User: The target is a DUF6950 domain-containing protein.

Target sequence: MGHVMTRRAGWIGAYADLIDETRSEPFAWGRNDCAVGLCARVVEVLTGVNPASRFAGQFDDAASAYRIMRAEGFEDLADLVASILPEYDHPSEAQIGDLVAVANDTPFRHALGVCNGERIFVLTETGLGTLDRRQAVRAFKVG

Starting minibinder: VSKKSKKFLKLLRQFAKAFDMSSKKERQRALAVFDKIQNHVDSVKNEELDKVFESVVNLKVKAYMSKDKEDVLRAKRELEQLADQFEKEIQ

All structures and binding effects here are computed predictions, not laboratory measurements.

What does the swap M65N do to the binder?

Advisor: It is predicted to be severely damaging. Met65, on the binder's third helix, rests against the target's Phe27, Thr124 and Glu125. With asparagine there, the binder has no reliable modelled placement. A short, polar amide probably cannot replace methionine's long, nonpolar reach toward Phe27. The starting design remains the running best.

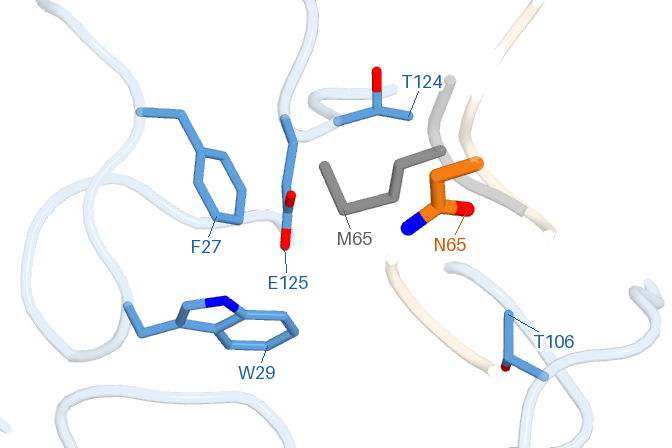
M65N near target Phe27, Trp29, Thr106, Thr124 and Glu125, with the old side chain gray, the new one orange and the target's residues blue. Each close-up shows one of several predicted models, with close polar atoms joined by dashes; the discussion ignores those that don't recur across predictions.

User: What about a mutant combining M21Y, L31N, E54Y and M65R?

Advisor: This set is also predicted to be very damaging, and it is dropped. In the running best, binder Met21 grazes target Asp105, Leu31 lies against target Asp105 and Arg109, and Glu54 meets target Ala63 and forms a salt bridge with Arg67. The mutant alters all of these, puts a charge in place of Met65, and has no dependable docking arrangement. No single swap can be blamed.

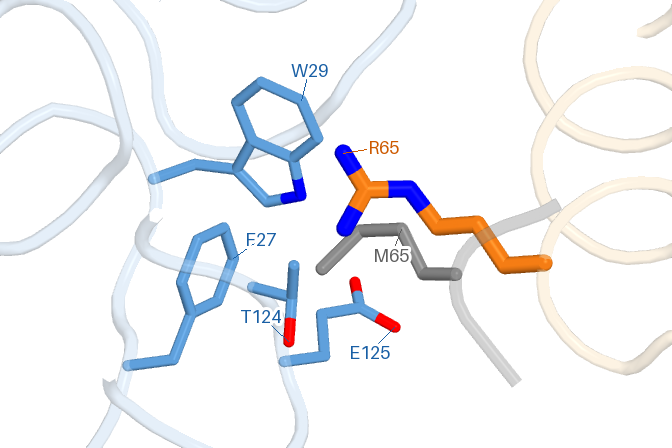
M65R with target Phe27, Trp29, Thr124 and Glu125.

User: And M21Y, V57A, M65N and S66I together?

Advisor: The prediction is again strongly damaging, with no trustworthy bound position. Binder Val57 normally nestles against target Ala62, Ala63 and Tyr66, and alanine would fill less of that space. Binder Ser66, in a loop, only skims target Glu125. Since M65N is very damaging alone, this mutant says little about its companions.

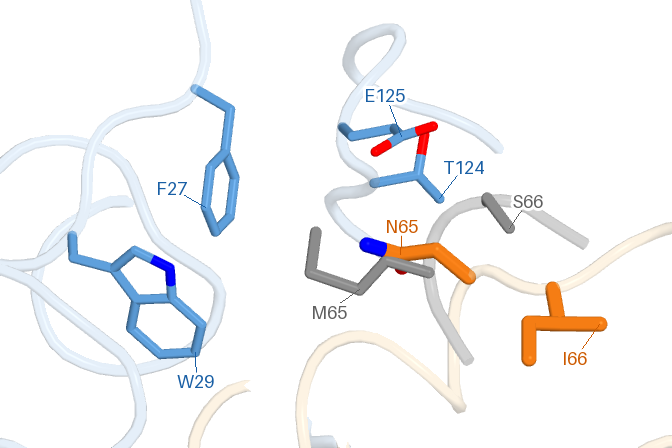
M65N and S66I overlaid on the earlier pose, with target Phe27, Trp29, Thr124 and Glu125.

User: How does the mutant with D42K, F53D, E54Q and N58D fare?

Advisor: It is predicted to be highly damaging, and its placement is uncertain. Binder Asp42 and Glu54 originally pair with target Arg70 and Arg67, binder Phe53 leans on target Tyr66, and binder Asn58 hydrogen-bonds to target Asp61. Lysine near Arg70 and aspartate near Asp61 could each bring repulsion, while the other swaps remove an aromatic ring and a matching charge. Their separate effects are unknown.

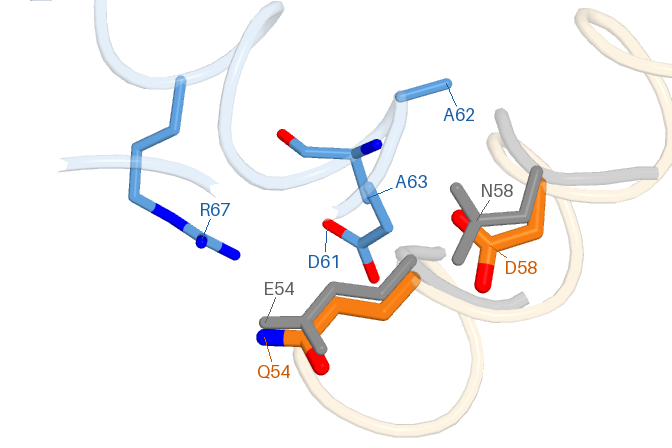
N58D and E54Q overlaid on the earlier pose, with target Asp61, Ala62, Ala63 and Arg67.

User: What happens with D35Y?

Advisor: That swap is predicted to be tolerated, with no clear gain or loss. Asp35, on the binder's second helix, forms a salt bridge with target Arg109. Tyrosine instead lies along Arg109 and hydrogen-bonds to it and to the backbone of target Pro107. Among other shifts, the salt bridge to target Asp105 passes from binder Lys60 to binder Arg27. These trades seem to balance, and the running best keeps Asp35.

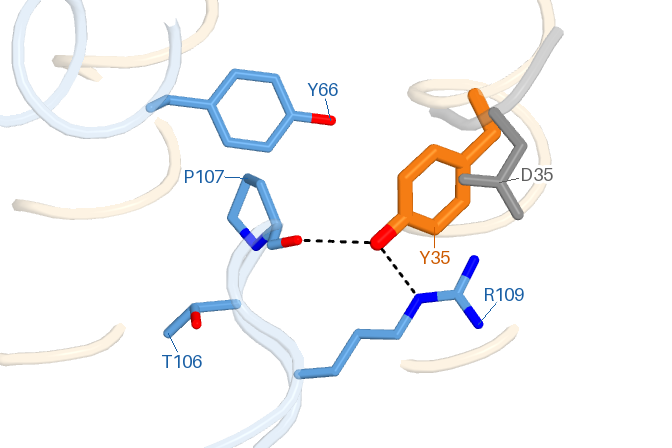
D35Y with target Tyr66, Thr106, Pro107 and Arg109.

User: What does M21N do?

Advisor: It is predicted to be tolerated, making essentially no difference. Met21 sits in a binder loop with only glancing contact to target Asp105, and asparagine makes no lasting contact at all. That touch apparently contributes little. The swap is not kept.

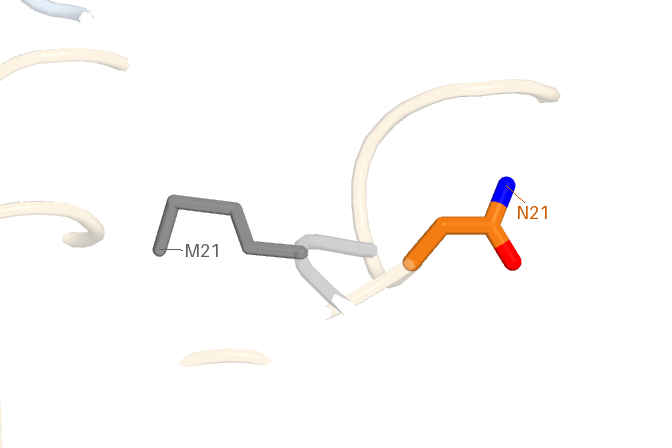
M21N, with the old binder overlaid on the new pose and no target residue near enough to draw.

User: What about N58F?

Advisor: A severely damaging effect is predicted. Asn58, on the binder's third helix, sits against target Asp61 and hydrogen-bonds to it and to the backbone of Ala62 and Ala63. An amide can both donate and accept hydrogen bonds, whereas a phenyl ring offers no comparable groups and needs more room. That may be why the mutant finds no convincing fit.

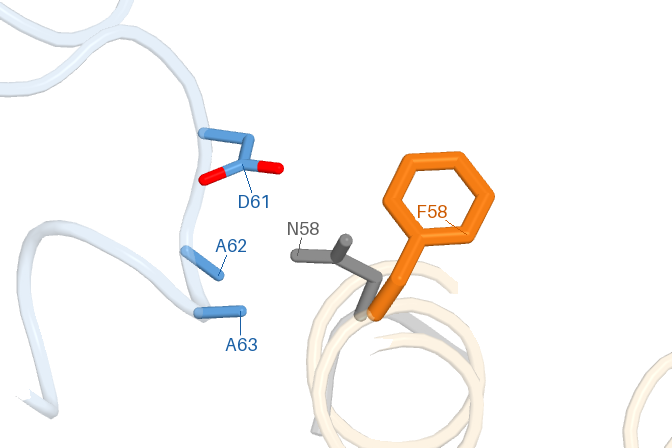
N58F overlaid on the earlier pose, with target Asp61, Ala62 and Ala63.

User: How does V57Q turn out?

Advisor: Glutamine is predicted to be very damaging here, leaving the complex poorly defined. The binder's valine presents a compact, nonpolar surface to target Ala62, Ala63 and Tyr66. Glutamine is longer and polar, so it plausibly crowds the spot and buries an amide without suitable partners.

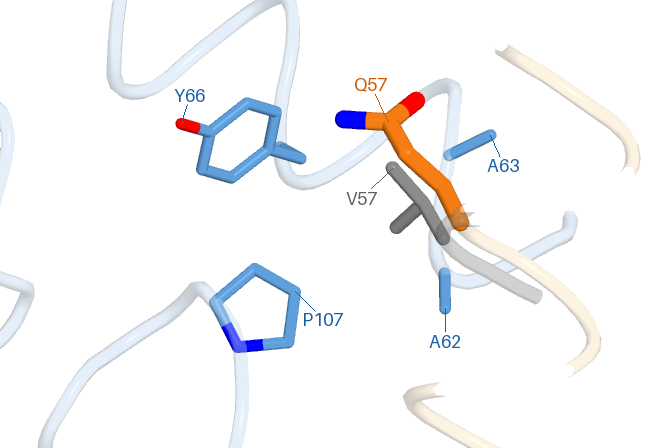
V57Q overlaid on the earlier pose, with target Ala62, Ala63, Tyr66 and Pro107.

User: And V57L?

Advisor: This too is predicted to be strongly damaging, with no reliable bound arrangement. Leucine is nonpolar like valine, but it is larger and branches farther from the backbone. The patch at target Ala62, Ala63 and Tyr66 therefore seems to select for size and shape, and hydrophobicity alone is not enough.

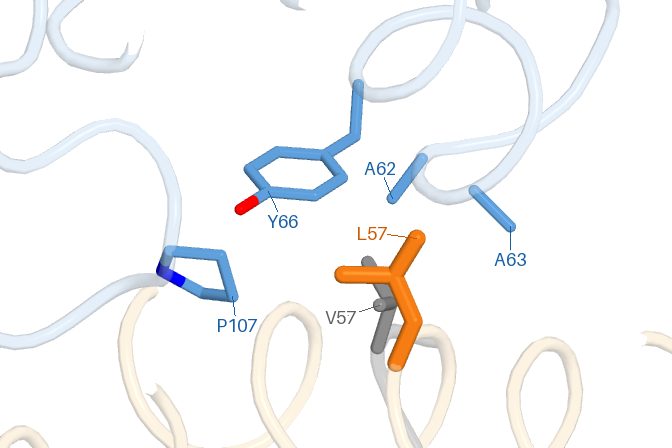
V57L overlaid on the earlier pose, with target Ala62, Ala63, Tyr66 and Pro107.

User: What comes of M65S?

Advisor: It is predicted to be damaging, though less so than M65N. Serine still touches target Glu125 but loses Phe27 and Thr124. Elsewhere, binder Gln38 loses its hydrogen bond to target Arg70, and binder Arg27 replaces Lys60 as the salt-bridge partner of target Asp105. Both polar swaps suggest that methionine's nonpolar reach matters, although the contacts do not explain why serine costs less. Met65 stays.

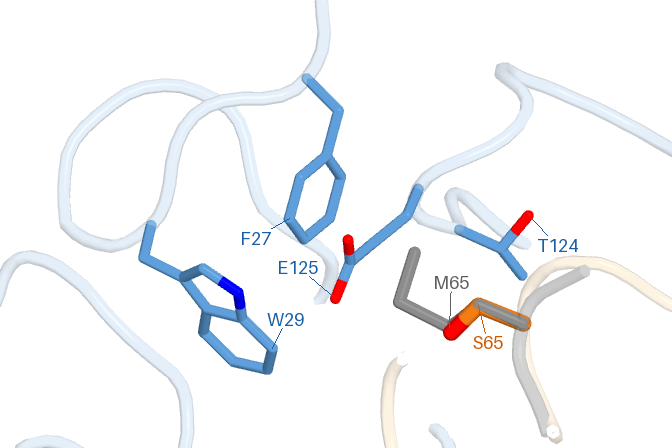
M65S with target Phe27, Trp29, Thr124 and Glu125.

User: What about V57Y?

Advisor: The swap is predicted to be highly damaging, and the mutant cannot be placed with confidence. A large ring is unlikely to fit where valine meets target Ala62, Ala63 and Tyr66. Together with glutamine and leucine, it points to a tight space that rejects larger side chains of quite different chemistry.

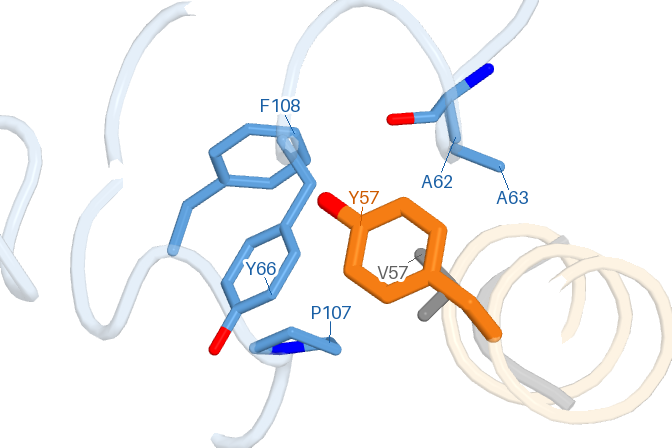
V57Y overlaid on the earlier pose, with target Ala62, Ala63, Tyr66, Pro107 and Phe108.

User: How do L31V, D35N, N58M and Y64F do together?

Advisor: They are predicted to be severely damaging, with no settled binding position. The mutant shortens binder Leu31 beside target Asp105 and Arg109, and neutralizes binder Asp35. It also removes the amide of binder Asn58 and the hydroxyl of binder Tyr64, which lies against target Asn104 and Thr106. Losing the Asn58 hydrogen bonds is a plausible cause, but this mutant does not isolate it.

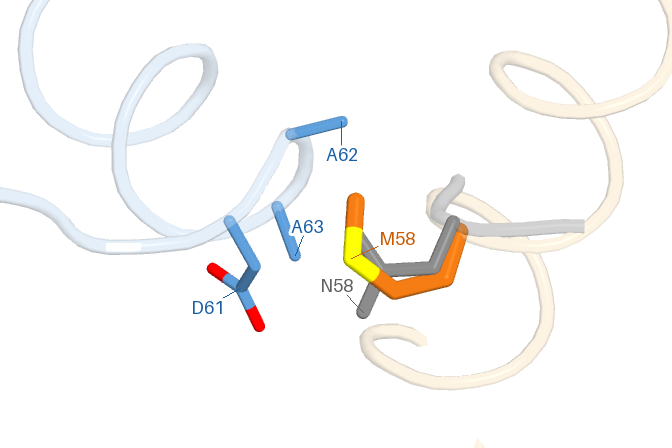
N58M overlaid on the earlier pose, with target Asp61, Ala62 and Ala63.

User: And N58Y alone?

Advisor: Tyrosine is predicted to be very damaging, and no dependable complex emerges. Its hydroxyl can hydrogen-bond, but at the far end of a bulky ring it probably cannot reproduce asparagine's close bonds to target Asp61 and the backbone of Ala62 and Ala63. The running best is still the starting design.

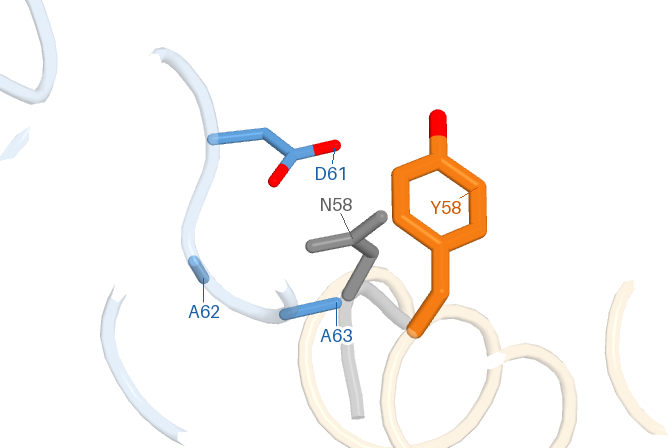
N58Y with target Asp61, Ala62 and Ala63.

User: What does K24A do?

Advisor: It is predicted to be advantageous, and this mutant becomes the running best. Position 24 is on the binder's second helix, where neither lysine nor alanine keeps in contact with the target, so contacts do not explain the gain. Alanine might stabilize the helix, or losing a positive charge might help near an arginine-rich site, but both ideas are conjecture.

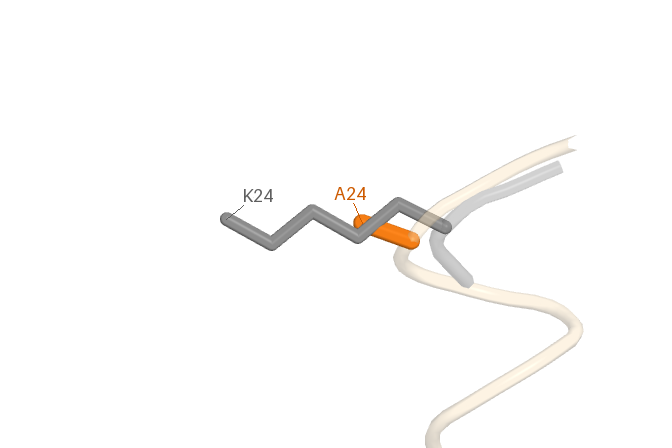
K24A, with no target residue near enough to draw.

User: What about E54D on that background?

Advisor: This swap is predicted to be advantageous and is carried forward with K24A. On the binder's third helix, both glutamate and aspartate touch target Ala63 and form a salt bridge with Arg67. Aspartate is one methylene shorter, so it may hold the same pairing with less flexibility to give up, though the unchanged partners cannot confirm that.

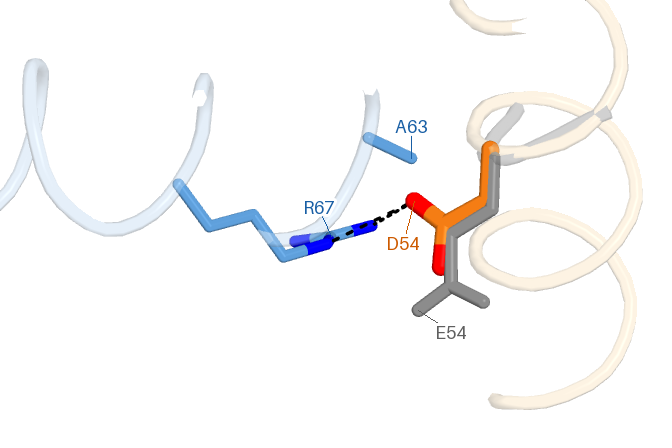
E54D with target Ala63 and Arg67.

User: How does adding K7E, F19K, S23T and D50E turn out?

Advisor: The combination is predicted to be advantageous and becomes the running best. Binder position 7, in the first helix, and loop positions 19 and 23 have no persistent target contact before or after. Binder residue 50, in the third helix, hydrogen-bonds through its backbone to target Arg67 either way.

The contacts shift elsewhere. Target Asp105 gains a salt bridge with binder Arg27 and a hydrogen bond with binder Gln28, while losing its salt bridge with binder Lys60. Binder Val57 loses touch with target Pro107, and binder Asp42 comes near the similarly charged target Glu75. The rearrangement around Asp105 may help, but a similar exchange occurs with D35Y and M65S without benefit. No individual swap can take the credit.

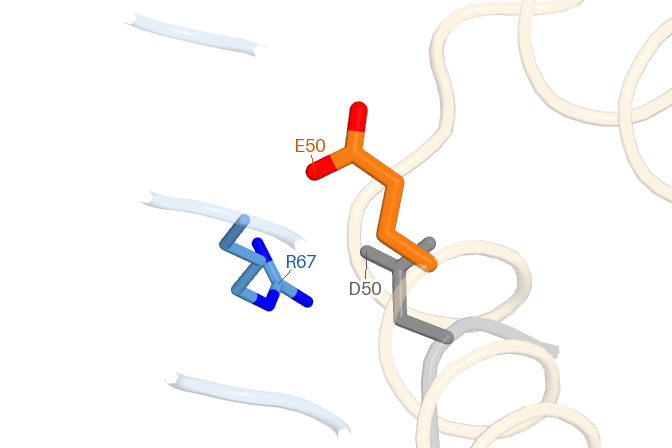
D50E with target Arg67.

User: Which design is best overall, and what does this target want from a binder?

Advisor: The best design carries K7E, F19K, S23T, K24A, D50E and E54D. Together they are predicted to be strongly advantageous over the start, and the modelled interface is confident.

Final sequence: VSKKSKEFLKLLRQFAKAKDMSTAKERQRALAVFDKIQNHVDSVKNEELEKVFDSVVNLKVKAYMSKDKEDVLRAKRELEQLADQFEKEIQ

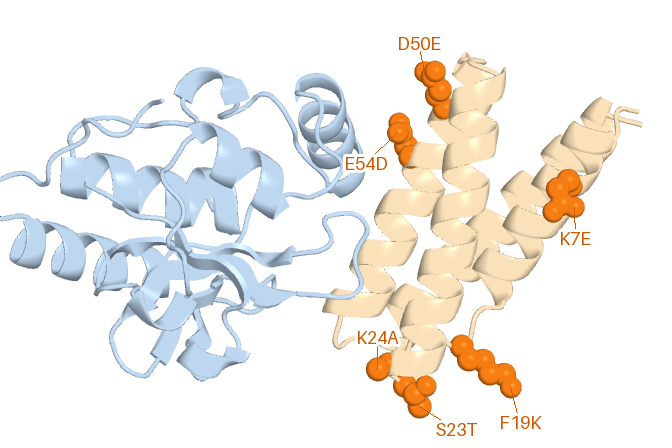
The whole final complex, with the target pale blue, the binder pale orange and the side chains that differ from the start as orange spheres.

The predictions favor a close fit along the binder's third helix. Position 57 suits a compact valine against target Ala62, Ala63 and Tyr66. Position 58 suits asparagine, bonding to target Asp61 and the neighboring backbone. Position 65 suits a long, nonpolar methionine reaching target Phe27. At position 54, aspartate is preferred to glutamate opposite target Arg67.

Around these, binder Phe34 and Phe53 meet target Tyr66, binder Val61 meets target Trp29 and Phe108, and binder Asp42 pairs with target Arg70, although none is tested by a single swap. Binder position 35 accepts aspartate or tyrosine beside target Arg109, and position 21 tolerates asparagine.

The predictions argue against larger side chains at 57, aromatic rings at 58 and short polar residues at 65. They favor preserving that core and seeking gains through small, charge-preserving swaps at the interface and changes outside the contact surface.